Designing a nanobody against a nucleoside 2-deoxyribosyltransferase

The target is a nucleoside 2-deoxyribosyltransferase from Candidatus Paceibacterota, or possibly one domain of that protein.

Its sequence is MKIFFSTSPRAKQDYSQEIERIYSYLDKNGLQLTDEIIRNVTEDEFYSWNDAQRKKYYVNTMHAIKKADICIFEATYPSLGVGHLINQALINGKPVITMYTNGKKPFMLDSADIDKITLVEYDKTNLETVLSSALEYAKEDSDVRFDFLISAAIGRYLNWISRVKKIPRSVFLRGMIEERMKADAEYGEV

The binder is a 121-residue nanobody, with the starting sequence QVQLQESGGGLVQAGGSLRLSCAASGRTSSIRAMGWFRQAPGTEREFVAAINVRTDPTYYADSVKGRFTISIDKAKNTVYLQMNSLKPEDTAVYYCAALVIRRGANAEFYWGQGTQVTVSS

Co-folded model of the target and the binder:
Amino acid sequence: MKIFFSTSPRAKQDYSQEIERIYSYLDKNGLQLTDEIIRNVTEDEFYSWNDAQRKKYYVNTMHAIKKADICIFEATYPSLGVGHLINQALINGKPVITMYTNGKKPFMLDSADIDKITLVEYDKTNLETVLSSALEYAKEDSDVRFDFLISAAIGRYLNWISRVKKIPRSVFLRGMIEERMKADAEYGEV
Amino acid sequence: QVQLQESGGGLVQAGGSLRLSCAASGRTSSIRAMGWFRQAPGTEREFVAAINVRTDPTYYADSVKGRFTISIDKAKNTVYLQMNSLKPEDTAVYYCAALVIRRGANAEFYWGQGTQVTVSS
């Protein structure tokens, strides 16, 4: 399973131990990082980059997000850059875990697809427990392949409604099930 | 709304054992982890043990490794802390905690009211 992890380089001033604990957890649990640039760069070095270096970083970061199965962000330090990367992960259909500590919840973390964001507070004592639980949730919330036989009548209806609504059959089916899931209040607590 | 009810605390001699229980009720299907924290007078609350309720990895504070065992009865949504070889330093109020993760909402921690454990020397 491939993981993209990022945070603000400015977070290293006060949260370097927490950042390294996240990296160490991922290494020890056999999770493959798609990128380690933030781990290996100093704050001063990062913010001294010229335009070409910044563009190369951005291109490589977008590629690393696209390769990942799950994206994790440490967002205690306020950062427009981290906010942008979160949105890019969501645009690419990636489950997003956003972690913060010390009550510093990321302000105005709104997205077009909040269903794909897990926002969780951690502390020095529970970081690994929180991270492991969020990763298990994100795996379960990932899209899965599911197939089964349908009747010819169902097949004809799906073809018809797909043409009428100009959407793929799979999009229509997922939408129907998602509406039922929202209407089933007891299940909405899972 | 998750409610947590601890039980099993009490007074025990050093070297003895106790078993704490924490039953979760309410909307428990979204619980992803349960665990125990403790707080002695004049100290900050400290982590003791946790278990991932879906996949069963366990985590322990160094101070309790080898002496305490966390386990879960998933059918009852109940987590247990078996505390062996108890020391006076283990004297504290023990709090159950549950981490809830739901689709479209912030993850939340829920806490029990605590149960007193006292280890006499």
């Amino acid at each position: 399973m491939k993981i993209f992890f990022s945070t603000s380089p400015r977070a290293k001033q006060d949260y370097s131990q927490e950042i390294e604990r996240i990296y160490s957890y991922l290494d020890k649990n056999g999770l493959q990082l798609t990128d380690e640039i933030i781990r290996n760069v100093t704050e001063d070095e990062f913010y001294s980059w010229n335009d070409a270096q910044r563009k190369k970083y951005y291109v490589n970061t977008m590629h690393a997000i696209k390769k990942a199965d799950i994206c994790i962000f440490e967002a205690t330090y306020p950062s427009l850059g981290v906010g942008h990367l979160i949105n890019q992960a969501l645009i690419n259909g990636k489950p997003v875990i956003t972690m913060y500590t010390n009550g510093k919840k990321p302000f105005m973390l709104d997205s077009a697809d909040i269903d794909k964001i897990t926002l969780v507070e951690y502390d020095k004592t529970n970081l690994e427990t929180v991270l492991s639980s969020a990763l298990e949730y994100a795996k379960e919330d990932s899209d899965v392949r599911f197939d089964f036989l349908i009747s010819a009548a169902i097949g004809r209806y799906l073809n018809w409604i797909s043409r009428v609504k100009k959407i793929p059959r799979s999009v229509f089916l997922r939408g129907m099930i998602e509406e039922r899931m929202k209407a089933d209040a007891e299940y909405g607590e899972v | 709304q998750v409610q947590l009810q601890e039980s099993g605390g009490g007074l025990v001699q050093a070297g003895g054992s106790l078993r704490l229980s924490c039953a979760a009720s309410g909307r428990t299907s979204s619980i992803r982890a349960m665990g125990w924290f403790r707080q002695a007078p004049g100290t900050e609350r400290e982590f003791v043990a946790a278990i991932n309720v879906r996949t069963d990895p366990t985590y322990y504070a160094d101070s309790v490794k080898g002496r305490f065992t966390i386990s879960i009865d998933k059918a009852k949504n109940t987590v247990y802390l078996q505390m062996n070889s108890l020391k006076p330093e283990d004297t504290a109020v023990y709090y159950c905690a549950a981490l809830v993760i739901r689709r479209g909402a912030n993850a939340e921690f829920y806490w029990g009211q605590g149960t007193q454990v006292t280890v006499s020397s």

The site centres on the target's helical stretch from Glu128 to Asp141 and a neighbouring strand that includes Thr118, Leu119 and Val120. The starting nanobody meets it through all three complementarity-determining regions (CDRs) and part of its framework. Residues are numbered sequentially along each chain, without an antibody numbering scheme. All structures and outcomes described here are predictions from a structural model, and none has been verified by measurement. Each candidate is made from the running best, initially the starting design, and compared with it.

The first candidate combines R27K in CDR1, Y59R in CDR2 and F109Y in CDR3. Its predicted binding strength is lower than that of the starting design. Before the edits, binder Tyr59 lies against target Glu128 and Thr129 and hydrogen-bonds to Ser132, whereas binder Arg27 and Phe109 make little contact. The variant cannot be placed reliably on the target. Losing the tyrosine is a plausible cause, but the edits cannot be separated, and none is kept.

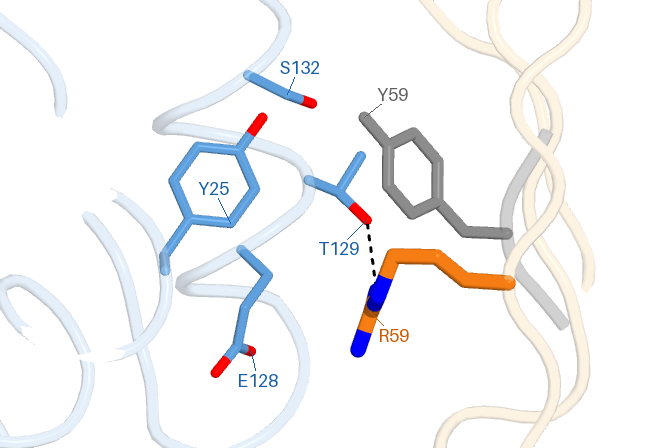
Y59R beside target Tyr25, Glu128, Thr129 and Ser132, with the old side chain gray, the new one orange and target residues blue. Only one of the repeated predictions is pictured each time, with dashes for its possible hydrogen bonds; the text follows the consensus of the predictions, so the two can differ.

The next candidate pairs L99H and N106E, both in CDR3. Relative to the running best, they make the predicted interaction stronger. Binder His99 keeps the leucine's contact with target Val130 and adds a hydrogen bond to Ser133. Binder Glu106 rests on target Leu119, as the asparagine did, but also hydrogen-bonds to Tyr100 and forms a salt bridge with Lys105. These polar partners may outweigh the like charge of target Glu121 nearby. Neither edit can be credited alone, and both are carried forward.

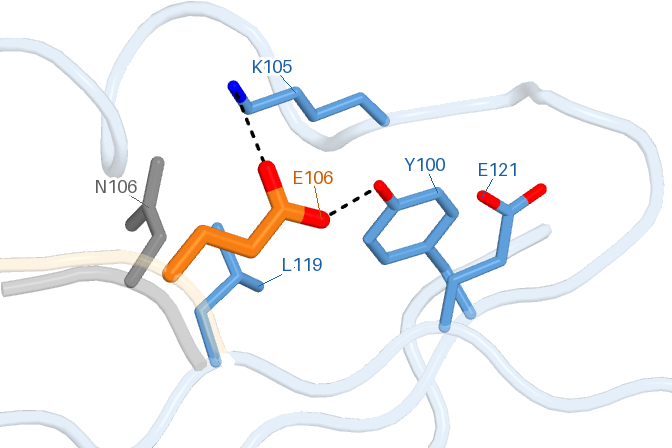
N106E with target Tyr100, Lys105, Leu119 and Glu121.

With H99Q, the modelled hold on the target is far looser than that of the running best. The binder histidine's contacts with target Val130 and Ser133 give way to an uncertain binding arrangement. Glutamine can also form hydrogen bonds, so polarity alone seems insufficient, and the ring's shape may matter. His99 stays.

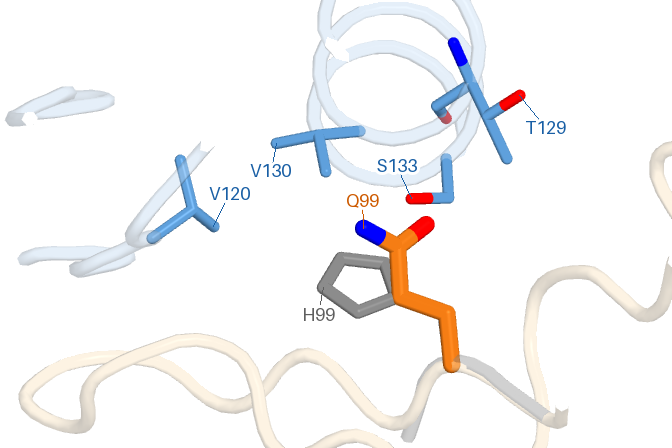
H99Q, laid onto the earlier design's pose, with target Val120, Thr129, Val130 and Ser133.

Another candidate carries R32W in CDR1, N52S in CDR2 and F109R in CDR3. Predicted binding strength is far lower than for the running best. The edits remove binder Arg32's salt bridges to target Glu136 and Glu140, and Phe109's contact with target Asn126 and Val130; binder Asn52 only grazes the helix. The model finds no convincing complex. A bulky tryptophan or a charge beside the valine could be responsible, and all three edits are discarded.

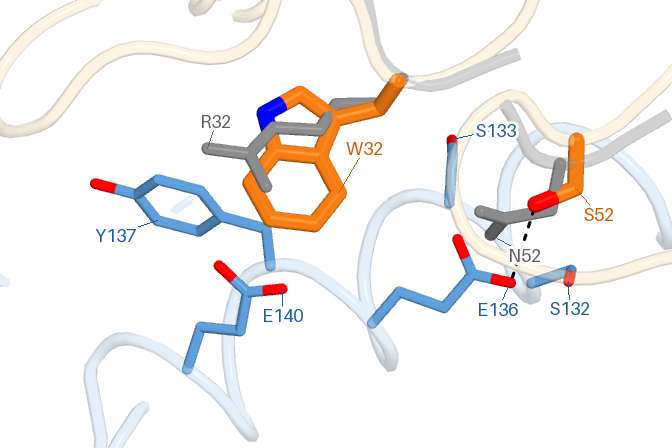
R32W and N52S with target Ser132, Ser133, Glu136, Tyr137 and Glu140.

The CDR3 edits A105E, E106P and F109Y together make the predicted interaction much weaker. Binder Pro106 still touches target Leu119, but lacks the glutamate's bonds to Tyr100 and Lys105. Binder Glu105 finds no lasting partner, while Tyr109 gains a hydrogen bond to target Asn126. The lost polar contacts and proline's constraint on the backbone are likely contributors, though neither is isolated. The running best is unchanged.

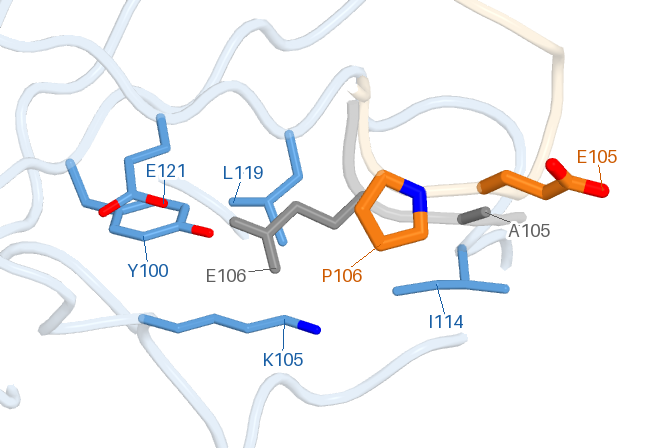
E106P and A105E with target Tyr100, Lys105, Ile114, Leu119 and Glu121.

Judged against the running best, the R32F variant's predicted hold is neither firmer nor looser. Binder Phe32 gives up the arginine's salt bridges but lies along the same target residues, Ser133, Glu136, Tyr137 and Glu140. Covering this face of the helix apparently serves about as well as pairing with its charges. The edit is not adopted here.

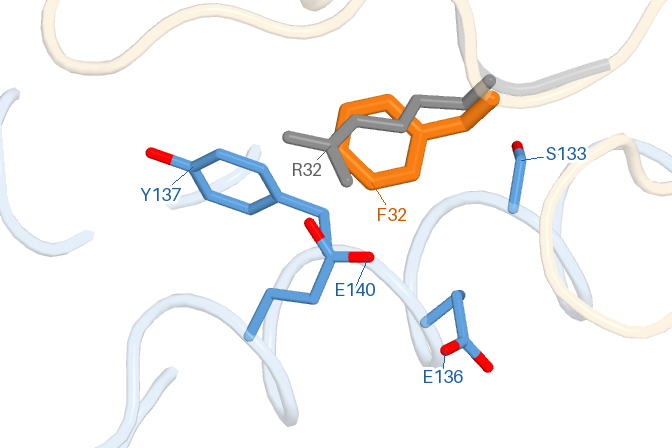
R32F with target Ser133, Glu136, Tyr137 and Glu140.

For R103K in CDR3, computed binding strength seems level with the running best. The binder lysine loses the arginine's salt bridge to target Asp141, while its backbone keeps a hydrogen bond to Tyr137. This suggests that the salt bridge contributes little overall. Arg103 remains for now.

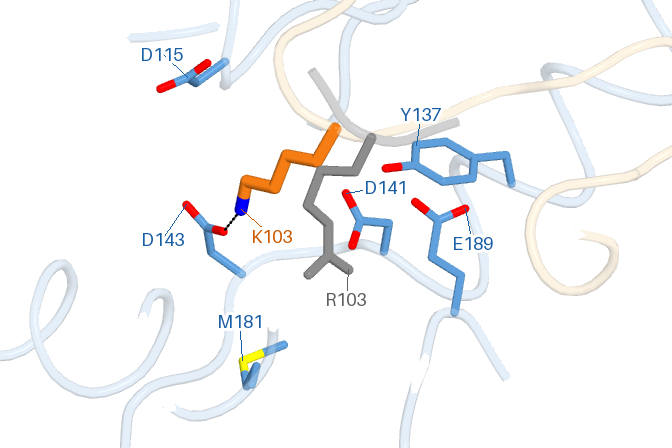
R103K with target Asp115, Tyr137 and Asp141.

At the adjacent position, R102W makes the predicted interaction weaker. Binder Arg102 only brushes target Tyr137, and the tryptophan makes no persistent contact. However, binder Arg103 loses its backbone bond to Tyr137, and Arg32 its salt bridge to target Glu136. The large ring may act indirectly by shifting the loop, and it is not kept.

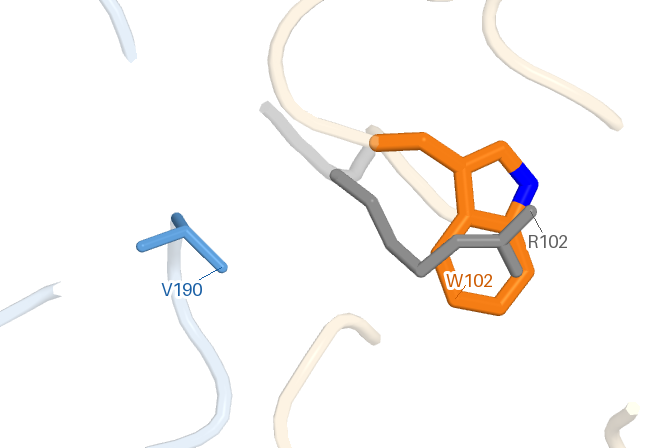
R102W with target Val190.

With I101F, also in CDR3, the modelled hold is looser than that of the running best. Binder Ile101 sits between strand and helix, against target Thr118, Ser133, Ala134 and Tyr137. Phenylalanine keeps these neighbours and reaches Val120, but binder Ala107 loses that same valine, and Arg32 and Arg54 lose contact with target Glu136. The ring probably crowds a space better suited to isoleucine, which is retained.

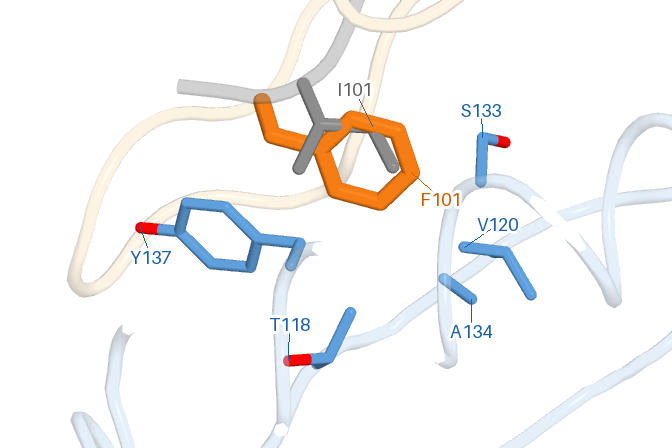
I101F with target Thr118, Val120, Ser133, Ala134 and Tyr137.

Predicted binding strength for the CDR3 variant A107L is far lower than for the running best. Binder Ala107 forms a backbone-to-backbone hydrogen bond with target Leu119, and its methyl group meets Val120. With leucine, no dependable placement emerges. A larger side chain probably prevents the two backbones from approaching closely, and the alanine stays.

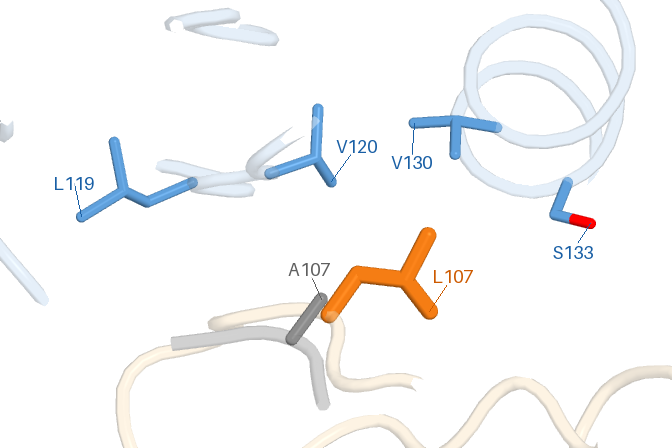
A107L with target Leu119, Val120, Val130 and Ser133.

Relative to the running best, H99M makes the computed interaction weaker. Binder Met99 touches target Val130 and Ser133 but lacks the hydrogen bond to the serine, and binder Phe37 and Phe109 lose contact with target Thr125 and Asn126, respectively. Taken with the glutamine result, this suggests that histidine suits the position by combining a compact ring with hydrogen bonding. His99 is kept.

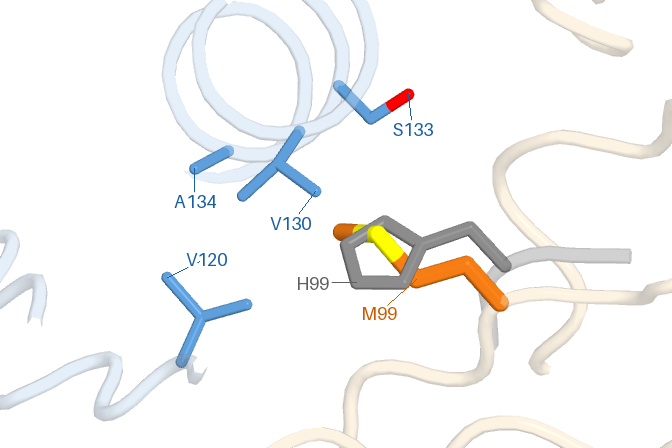
H99M with target Val120, Val130, Ser133 and Ala134.

Judged against the running best, the R103Y variant's predicted hold is firmer. Binder Tyr103 gives up the salt bridge to target Asp141, keeps the backbone bond to Tyr137 and settles against Asp115 and Lys182. Binder His99 also reaches target Val120, although some contacts with Glu136 disappear. As with lysine, the salt bridge seems dispensable, and the ring's broad surface may supply the gain. The edit is carried forward.

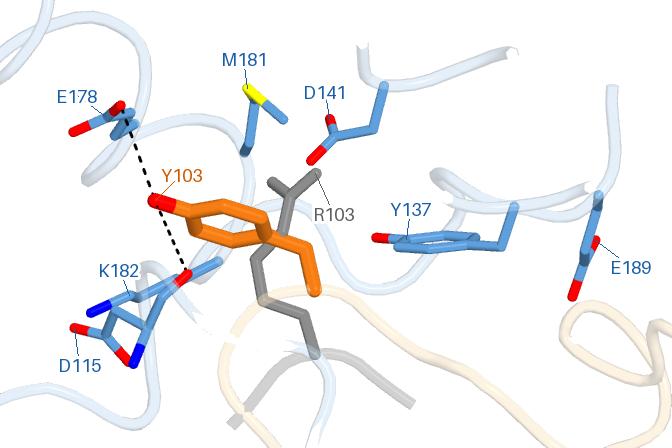
R103Y with target Asp115, Tyr137, Asp141 and Lys182.

The following candidate combines R32F, F109W and the reversal Y103R. Its predicted binding strength is higher than for the running best. Binder Phe32 trades a salt bridge to target Glu140 for broad contact along the helix, and Arg103 regains target Asp141. Binder Trp109 meets target Asn126, Thr129 and Val130 only lightly, while Asn52 gains a hydrogen bond to the backbone of target Ser132. Earlier, R32F alone was neutral and tyrosine outranked arginine at 103, so the tryptophan or the combination may be responsible. All three edits are adopted.

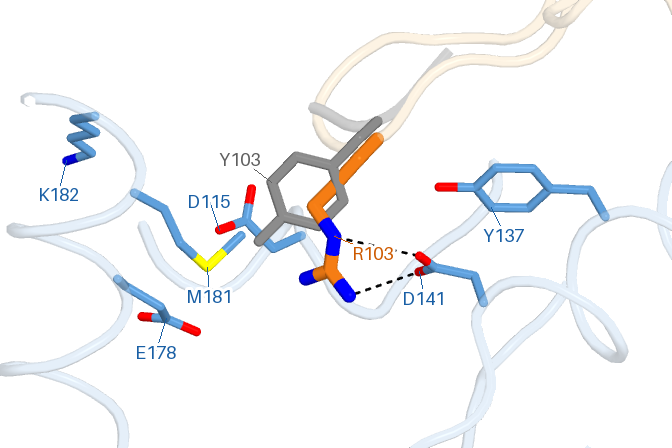
Y103R with target Asp115, Tyr137, Asp141 and Lys182.

Together, R103L and A107Q make the predicted interaction much weaker. Binder Leu103 leaves target Asp115, Tyr137 and Asp141 for Glu178 and Lys182. Binder Gln107 keeps target Val120 and bonds to the backbone of Glu121, but the backbone bond to Leu119 is lost, as is binder Glu106's bond to target Tyr100. CDR3 appears displaced. This agrees with a need for a small residue at 107, although Leu103 may also contribute, and neither edit is kept.

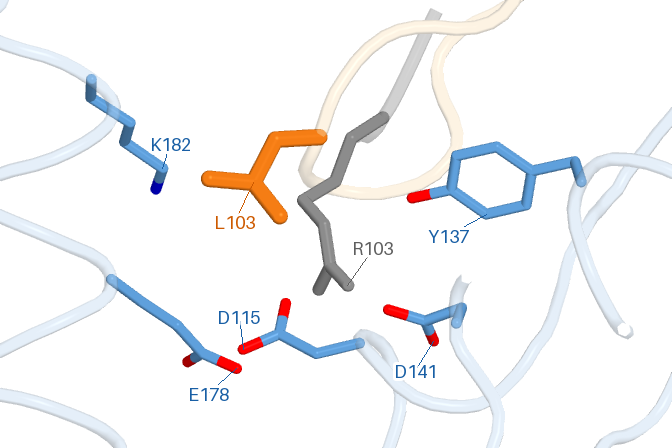
R103L with target Asp115, Tyr137, Asp141, Glu178 and Lys182.

With N52Y and R103Y, the modelled hold is far looser than that of the running best. Binder Asn52 had been hydrogen-bonding to both the backbone and side chain of target Ser132, and the variant has no well-defined position on the target. Since Tyr103 was favorable in an earlier background, suspicion falls on Tyr52, which may be too large to sit so near the helix. Both edits are dropped.

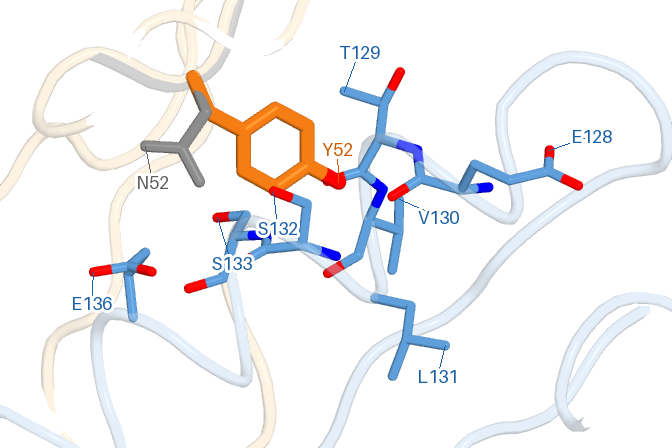
N52Y, laid onto the earlier design's pose, with target Thr129, Ser132, Ser133 and Glu136.

For P57S in CDR2, predicted binding strength is higher than for the running best. Neither the binder's proline nor the serine makes sustained contact, so local contacts do not explain the gain. Elsewhere, binder Thr55 meets target Glu136, Trp109 closes on target Val130, and Arg27 bonds to the backbone of target Glu189. Removing the proline may let the loop settle differently. The edit is carried forward.

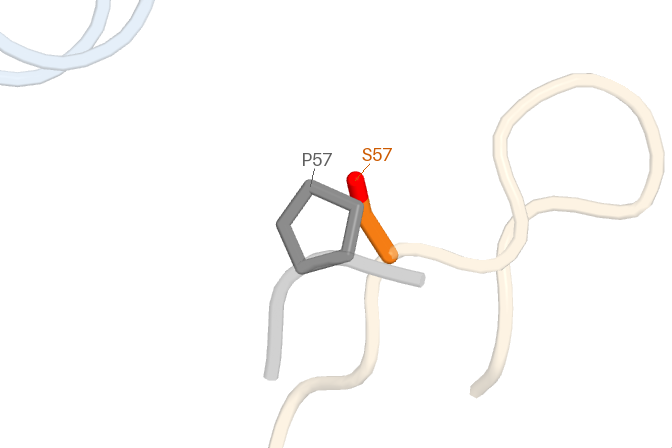
P57S, with no target residue close enough to be drawn.

A further candidate carries F32L, Y59L and I101T, one in each CDR. Relative to the running best, they make the predicted interaction far weaker. They remove the binder's Phe32 ring from the helix, Tyr59's hydrogen bond to target Ser132, and part of the nonpolar bulk of Ile101 between helix and strand. The model cannot place the variant with confidence. Each smaller side chain could leave a gap, but their shares are unknown, and none is kept.

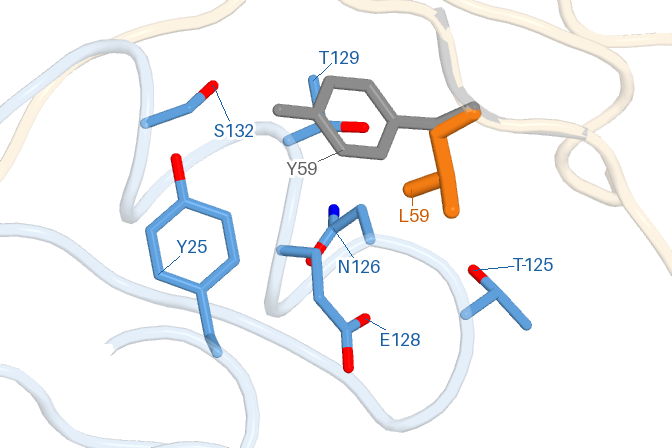
Y59L, laid onto the earlier design's pose, with target Tyr25, Glu128, Thr129 and Ser132.

The best design overall is therefore the P57S candidate, which differs from the start by R32F, P57S, L99H, N106E and F109W. It is predicted to bind far better than the starting nanobody, with a confidently modelled interface.

Its sequence is QVQLQESGGGLVQAGGSLRLSCAASGRTSSIFAMGWFRQAPGTEREFVAAINVRTDSTYYADSVKGRFTISIDKAKNTVYLQMNSLKPEDTAVYYCAAHVIRRGAEAEWYWGQGTQVTVSS

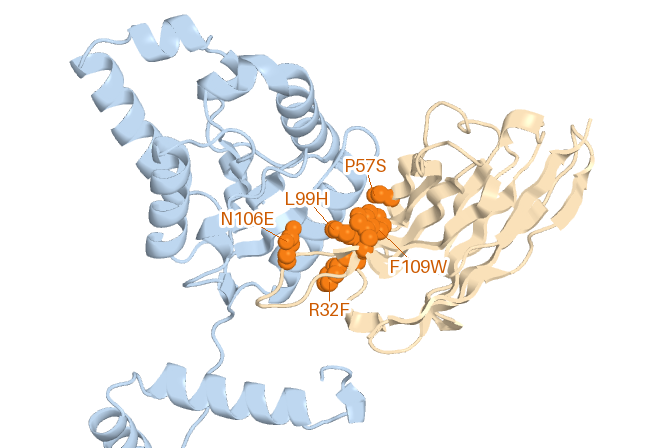
The final complex, with the target pale blue, the binder pale orange and the side chains that differ from the start shown as orange spheres.

The predictions favor a binder whose CDR3 fits closely between the target's strand and helix. The clearest preferences, supported by single edits, are histidine at binder position 99 against target Val130 and Ser133, isoleucine at 101 between target Thr118 and Tyr137, and a small alanine at 107 beside the target's Leu119 backbone. Combined edits also support glutamate at binder position 106, facing target Tyr100 and Lys105, an aromatic residue at 109 near target Val130, and Asn52 and Tyr59 as hydrogen-bonding partners for target Ser132.

Salt bridges to the target's acidic helix appear less important. Binder position 32 accepts arginine or phenylalanine, and position 103 accepts arginine, lysine or tyrosine, all of which keep the backbone bond to target Tyr137. Away from the contact surface, serine is favored over proline at binder position 57. The predictions argue against extra bulk at binder positions 101, 102 and 107 and against glutamine or methionine at 99; less certainly, they also disfavor a large ring at 52, proline at 106 and the loss of Tyr59.